User: The surface this nanobody covers on the regulatory protein RecX, from Pseudomonadaceae, is made of helices and adjoining loops.

Target: MSAVLDTPVAIRRTAMDLLARREHGRVELTRKLRQRGASDELIEPELDRLAEEGLLSEARYLESFIRYRSGSGYGPARIREELGQRGLARADIEQALRESEVDWAERMRDVWQRKFAGQRPQDRAAVPSRPDFSLTGASPWI

Starting nanobody: QVQLQESGGGLVQAGGSLRLSCAASGNPSSFINMGWYRQAPGKEREFVAAIIGSSYTSYADSVKGRFTISRDNAKNTVYLQMNSLKPEDTAVYYCASLGGAYWGQGTQVTVSS

Co-folded model of the target and the binder:
């Protein structure tokens, strides 16, 4: 049974619990709070405060997403599409891709070689085993 | 550029205590939200504790009341104080930025009965 999120304190606590699991973009975090019963009138000021405090950061979310997906063998075109679907601004996505230390040409060769050898580039031993970062990890129930 | 290094692991008797440290270097904004995870032999890596910003903490149910996460921003270091240790706490402990962009190499904690 879900608690009703009708106070700023309850909304902040819920948002902090979600952020303690992983980074979030603003759109995704808003959707999760709505699904738990919060109104936009109460959500927006709290997310503004969290962003001002640096606790909510789309820049860190972009960096984490890119590292996770590139380590899973996804190329920049797919990553760009997925981040756009999650409501991140195109300029921010392009900036984050430019700033990534991923050698995309090397990644493409690795993916191609693994498909030839029957291996998948999805091994991510250093990444937490949480479904939240899968292509379907934007599930509304999370 | 961003690097995380754990220390403080070791062998301890059940009921004992250890303090793990995670020294971070690189962009400070990458370390605002940090966590500890652990992986026992044959098990999946699991969440242990997180610290969000300066003081908001969250814990796995299995460690609540026994473990405390904290940070010293001047030293760019996150700590995990582990009290009342049980053999079930035996694992490699990792610190990480939340979201998994950066991970440490891990430190072994072994709790003997």
């Amino acid at each position: 049974m879900s608690a009703v999120l009708d106070t700023p304190v309850a909304i902040r606590r819920t948002a902090m619990d979600l952020l303690a699991r992983r980074e979030h973009g603003r759109v995704e975090l808003t959707r999760k709070l709505r699904q738990r019963g919060a109104s936009d009138e109460l959500i927006e000021p709290e997310l503004d405060r969290l962003a001002e405090e640096g606790l909510l950061s789309e820049a860190r979310y972009l960096e984490s997403f890119i590292r996770y997906r590139s380590g899973s063998g996804y190329g920049p075109a797919r990553i760009r599409e997925e981040l756009g679907q999650r409501g991140l601004a195109r300029a921010d996505i392009e900036q984050a891709l430019r700033e990534s230390e991923v050698d995309w040409a090397e990644r493409m060769r690795d993916v191609w070689q693994r498909k030839f050898a029957g291996q998948r580039p999805q091994d991510r031993a250093a990444v937490p085993s949480r479904p939240d970062f899968s292509l379907t990890g934007a599930s509304p129930w999370i | 550029q961003v690097q995380l290094q754990e220390s403080g692991g070791g062998l301890v008797q059940a009921g004992g205590s250890l303090r793990l440290s995670c020294a971070a270097s690189g962009n400070p904004s990458s370390f605002i939200n940090m966590g500890w995870y652990r992986q026992a032999p044959g098990k999946e890596r699991e969440f242990v504790a997180a610290i969000i910003g300066s003081s908001y903490t969250s814990y796995a149910d299995s460690v609540k009341g026994r473990f405390t996460i904290s940070r010293d921003n001047a030293k760019n270091t996150v700590y995990l104080q582990m009290n009342s240790l049980k053999p079930e706490d035996t694992a490699v402990y990792y610190c990480a930025s939340l979201g998994g962009a950066y991970w440490g190499q891990g430190t072994q904690v072994t709790v003997s009965s």

What holds them together?

Expert: The binder's CDR2 lies against target M16, D17, L19 and A20. CDR1 reaches target E23, G54 and L55, while CDR3 meets target E63, S64 and R67. Numbering is sequential along each chain and follows no antibody scheme. Every structure and binding outcome here is a computational prediction, not a measurement.

User: Give me a call on binder substitution I52L: keep, cut, or indifferent?

Expert: Keep; predicted binding improves, and this mutant becomes the current lead. Both side chains at this CDR2 position rest against target M16, L19 and A20. Leucine branches farther from the backbone and may fit that hydrophobic patch more comfortably, though the contacts alone don't explain the gain.

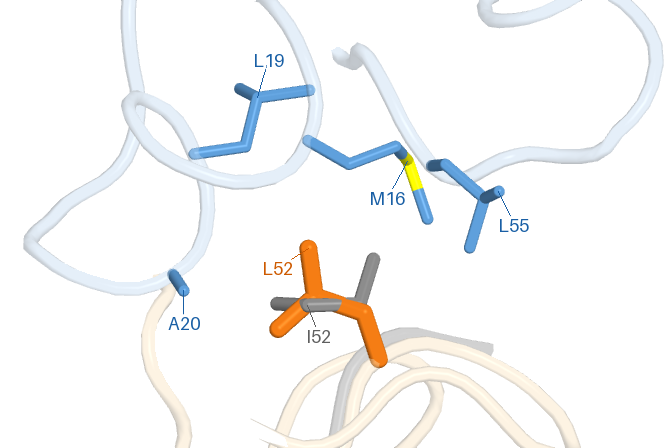
I52L beside target M16, L19, A20 and L55, with the old side chain gray, the new one orange and target residues blue. Throughout, dashed lines are the polar contacts of just the one model drawn; only those that persist from model to model count as bonds in the text.

User: Compare G100D with the current lead: which binds more tightly?

Expert: The lead, by a wide predicted margin. In CDR3, G100 makes a backbone hydrogen bond to target R130, whereas the mutant has no reliable placement on the target. A negative charge may be unwelcome near target E63, but that is only an inference.

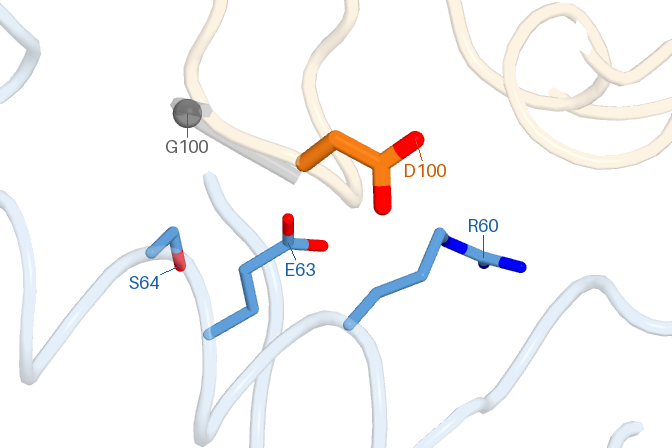
G100D laid onto the earlier design's pose, with target R60, E63 and S64.

User: Does the A101D mutant bind more tightly than the lead?

Expert: No; predicted binding is much weaker. Binder A101, also in CDR3, touches target E63, and with aspartate no dependable complex emerges. Setting one carboxylate against another would plausibly cause repulsion.

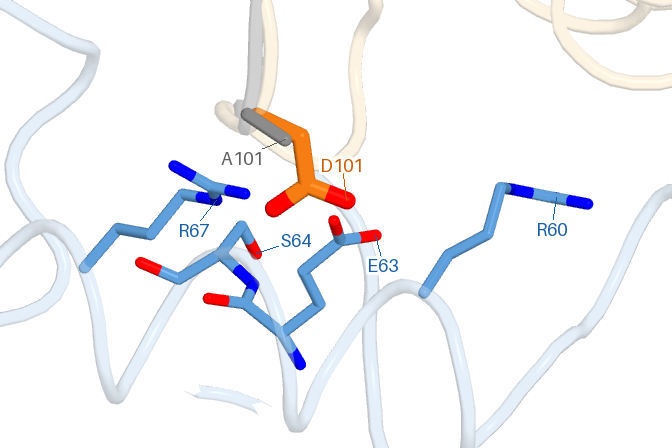
A101D superimposed on the earlier design's pose, with target R60, E63, S64 and R67.

User: If L52G is introduced, what happens to binding?

Expert: It is expected to fall sharply. Glycine removes the side chain that covers target M16, L19 and A20, and the binder's position becomes uncertain. This patch seems to need a hydrophobic group to fill it.

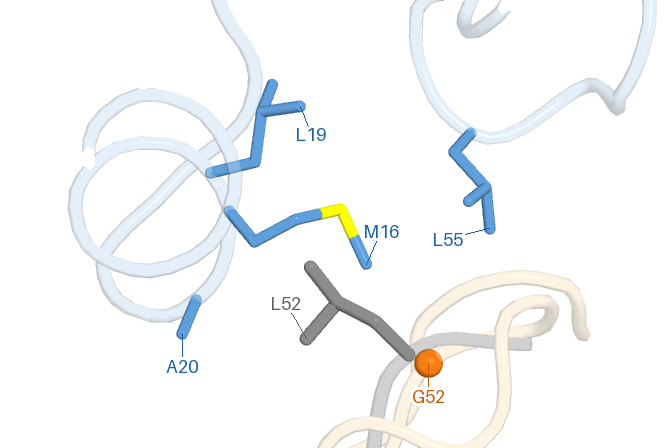
L52G laid onto the earlier design's pose, with target M16, L19, A20 and L55.

User: What is the call on I32Y?

Expert: Cut; modelled binding worsens. Binder I32, in CDR1, touches target G54. Tyrosine keeps that contact, reaches target L55 and R60, and hydrogen-bonds to the backbone of target E53. The added contacts don't account for the loss, though a ring may be awkward to accommodate here.

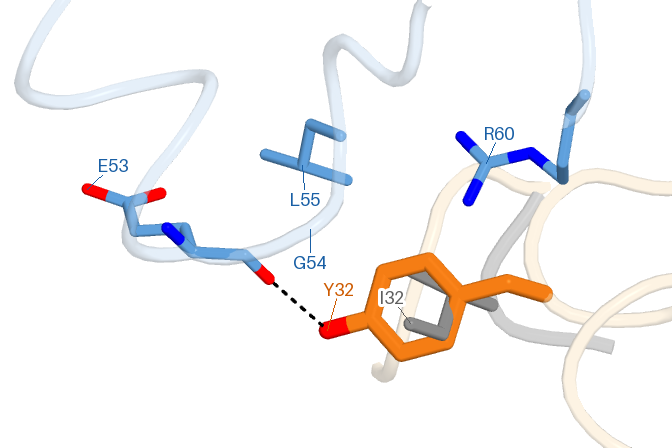
I32Y with target E53, G54, L55 and R60.

User: Between G100K and the lead, which binds more tightly?

Expert: The G100K mutant is predicted to, and it becomes the current lead. The binder shifts its pose, and the glycine's backbone hydrogen bond to target R130 gives way to lysine lying against target Y68. Lysine's long hydrocarbon stem suits an aromatic face. Its positive charge may also matter, given how aspartate fares here, but the shift makes a single cause hard to isolate.

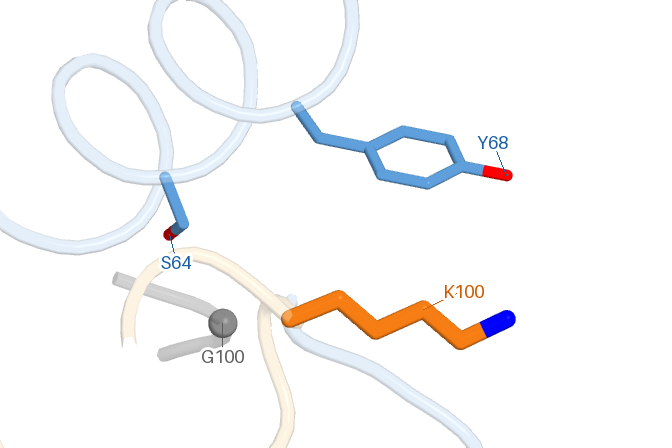
G100K with target S64 and Y68.

User: Is I32H a tighter binder than this lead?

Expert: No; computed binding is weaker. Histidine retains isoleucine's contacts with target G54 and L55 and adds target R60. Binder S30 gains a hydrogen bond to target E63, but binder S29 loses its backbone bond to target R60, and binder K100 leaves target Y68. Together with tyrosine, this suggests that rings suit position 32 poorly.

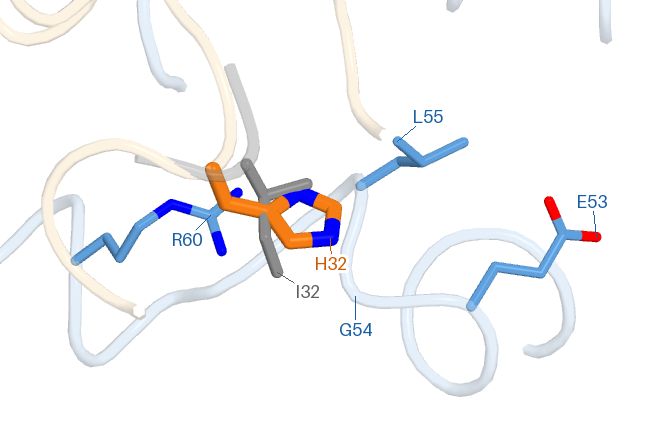
I32H with target E53, G54, L55 and R60.

User: What happens to binding with N33L?

Expert: Predicted binding increases, making this the current lead. In CDR1, N33 hydrogen-bonds to target E23 and the backbone of target L55. Leucine gives up those bonds and settles against target A20 and R22.

The neighbors adjust too. Binder I32 moves from target G54 to R60, binder F47 gains target R21, and binder L52 gains target L55. Binder S29 loses its bond to target R60, and binder L98 leaves target A20. Nonpolar packing may be worth more here than hydrogen bonds that must compete with water.

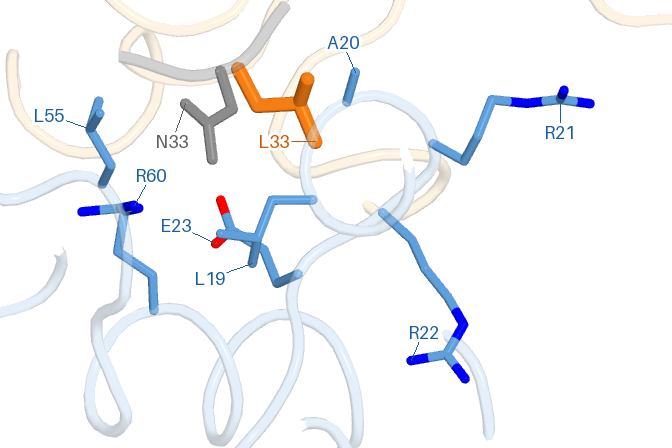
N33L with target L19, A20, R21, R22, E23, L55 and R60.

User: Keep, cut, or indifferent on S58W?

Expert: Cut; predicted binding is far worse. Binder S58, in CDR2, only grazes target A20 and R21. Tryptophan presses against target D17 and R21, and the pose shifts, with binder I32 gaining target L55 and binder F47 losing target R21. The bulky ring probably displaces a better arrangement.

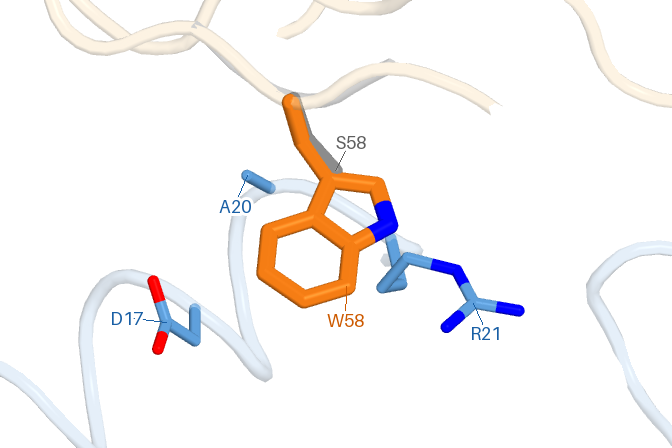
S58W with target D17, A20 and R21, the old binder laid onto the new pose.

User: Which holds the target more tightly, Y56K or the lead?

Expert: The lead is predicted to, and by far. In CDR2, Y56 lies against target M16, D17 and A20 and hydrogen-bonds to D17. The lysine mutant finds no trustworthy pose. Although lysine could in principle pair with aspartate, it lacks the flat ring that this surface appears to favor.

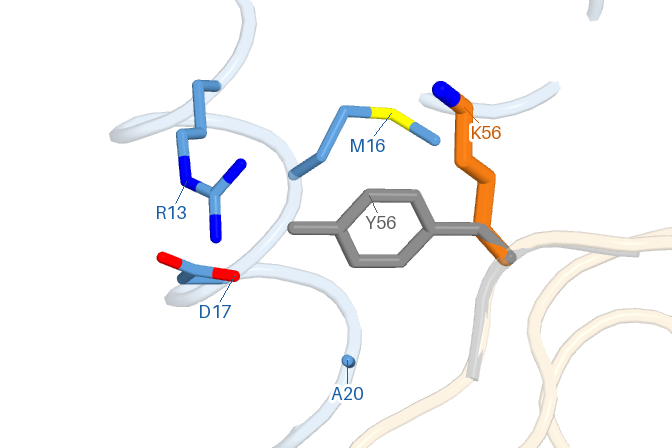
Y56K laid onto the earlier design's pose, with target R13, M16, D17 and A20.

User: Does Y56I bind more tightly than the lead?

Expert: No; it is modelled as much weaker, again without a convincing pose. Isoleucine is hydrophobic, but it has neither tyrosine's reach nor a hydroxyl for target D17. The position likely needs packing and hydrogen bonding together, although these mutants don't separate the two.

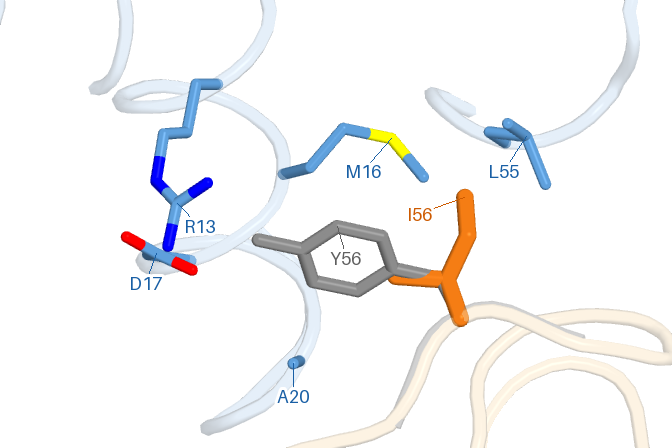
Y56I superimposed on the earlier design's pose, with target R13, M16, D17, A20 and L55.

User: Suppose L52I restores the starting residue. What happens?

Expert: Expected binding drops steeply. In the current lead, L52 touches target M16, L19 and L55. Isoleucine keeps L19 and L55 but trades M16 for A20, and binder L98 loses its backbone hydrogen bond to target S64. These side chains are the same size, so shape is the likely distinction.

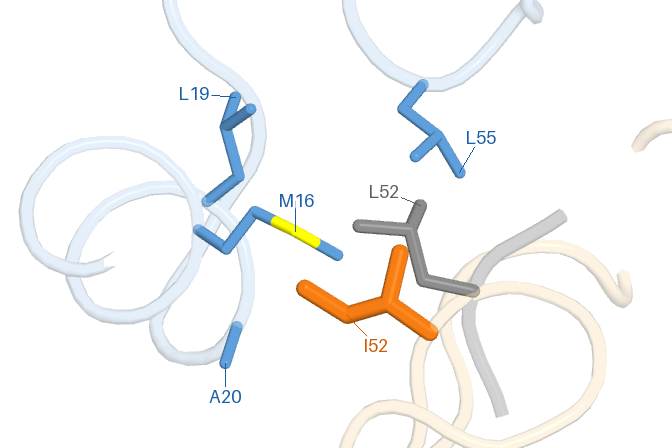
L52I with target M16, L19, A20 and L55.

User: And your call on L52W?

Expert: Cut; computed binding worsens greatly. Tryptophan leaves target L19 and L55 to lie along R13, M16 and D17, and the binder repositions. Binder L33 gains target L55, binder F47 gains target A20, and binder Y37 bonds to that alanine's backbone. Meanwhile, binder I32, L33 and Y56 lose target R60, R22 and M16, respectively. The ring seems too large for leucine's place.

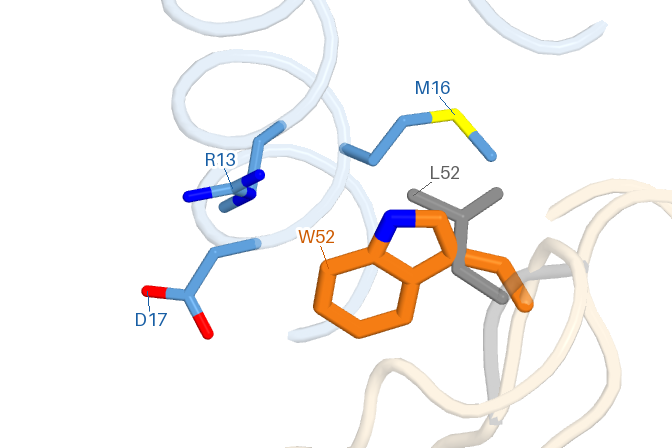
L52W with target R13, M16 and D17, the old binder laid onto the new pose.

User: Compare the double mutant L33S and L52I with the lead: which is tighter?

Expert: The lead, according to the predictions. Serine replaces leucine's packing against target A20 and R22 with a hydrogen bond to the A20 backbone. Isoleucine touches target L19 and A20, losing M16 and L55. The drop is smaller than with L52I alone, which the contacts don't explain, so serine's own effect remains unclear.

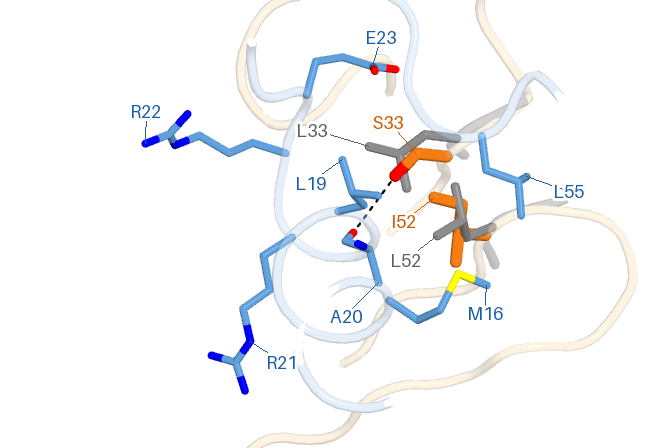
L33S and L52I with target M16, L19, A20, R21, R22, E23 and L55.

User: Do I32V and S54P together bind more tightly than the lead?

Expert: Yes; predicted binding is tighter, and both carry forward in the current lead. The smaller valine keeps isoleucine's contact with target R60 and adds target L55. At binder position 54, in CDR2, neither serine nor proline makes a lasting target contact. Valine may fit better and proline may stiffen the loop, but neither can be credited separately.

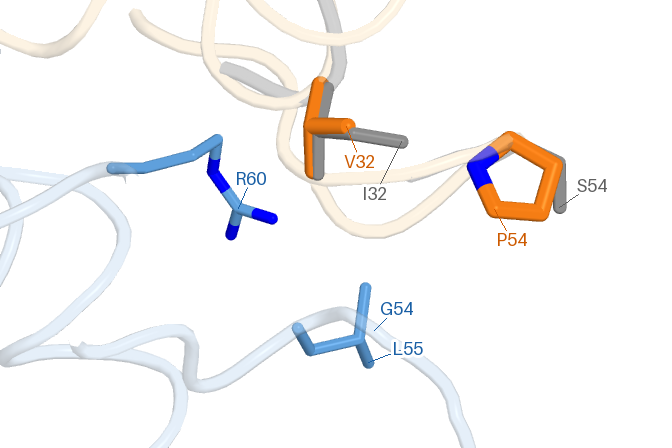
I32V and S54P with target G54, L55 and R60.

User: What does L98G do to binding?

Expert: Predicted binding stays about the same, so the lead keeps its leucine. In CDR3, L98 touches target E23, R60, E63 and S64, with a backbone hydrogen bond to S64. Glycine merely brushes E23 and S64, while binder K100 regains target Y68. That may compensate, or leucine may contribute less than its contacts suggest.

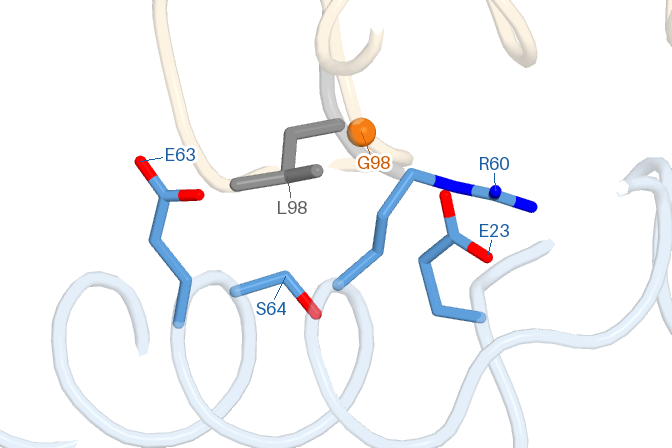
L98G with target E23, R60, E63 and S64.

User: Which design is best overall?

Expert: The one carrying I32V, N33L, I52L, S54P and G100K. It is predicted to bind far better than the starting nanobody, with a confidently modelled interface.

Final nanobody: QVQLQESGGGLVQAGGSLRLSCAASGNPSSFVLMGWYRQAPGKEREFVAAILGPSYTSYADSVKGRFTISRDNAKNTVYLQMNSLKPEDTAVYYCASLGKAYWGQGTQVTVSS

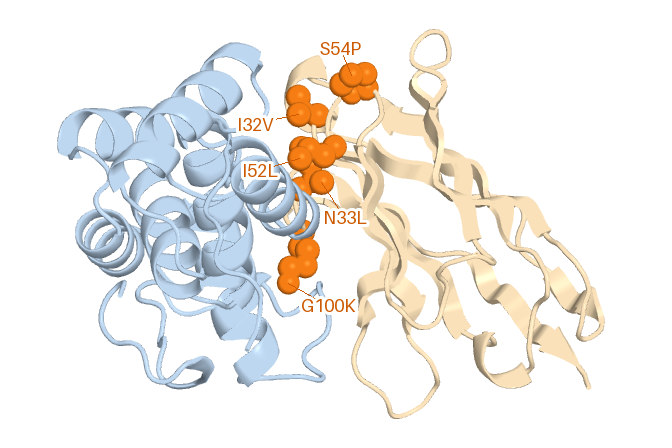
The whole final complex, with the target pale blue, the binder pale orange and side chains that differ from the start as orange spheres.

User: What does this target want from a binder?

Expert: The predictions favor closely fitted nonpolar side chains around target M16, L19, A20 and L55. Binder L52 covers that patch, L33 meets target A20 and R22, and framework F47 rests against target R21. Binder position 56 favors tyrosine, which touches target M16 and hydrogen-bonds to target D17. Compact V32 sits against target L55 and R60, though its benefit is seen only together with P54.

In CDR3, binder A101 makes a backbone hydrogen bond to target R67, and binder Y102 bonds to target E63. Lysine is favored at binder position 100, even without a steady contact in the final complex, while position 98 tolerates glycine.

The predictions disfavor aspartate at binder positions 100 and 101, tyrosine or histidine at 32, tryptophan at 58, and lysine or isoleucine at 56. At 52, they favor leucine over glycine, isoleucine and tryptophan, which suggests that shape matters as much as hydrophobicity.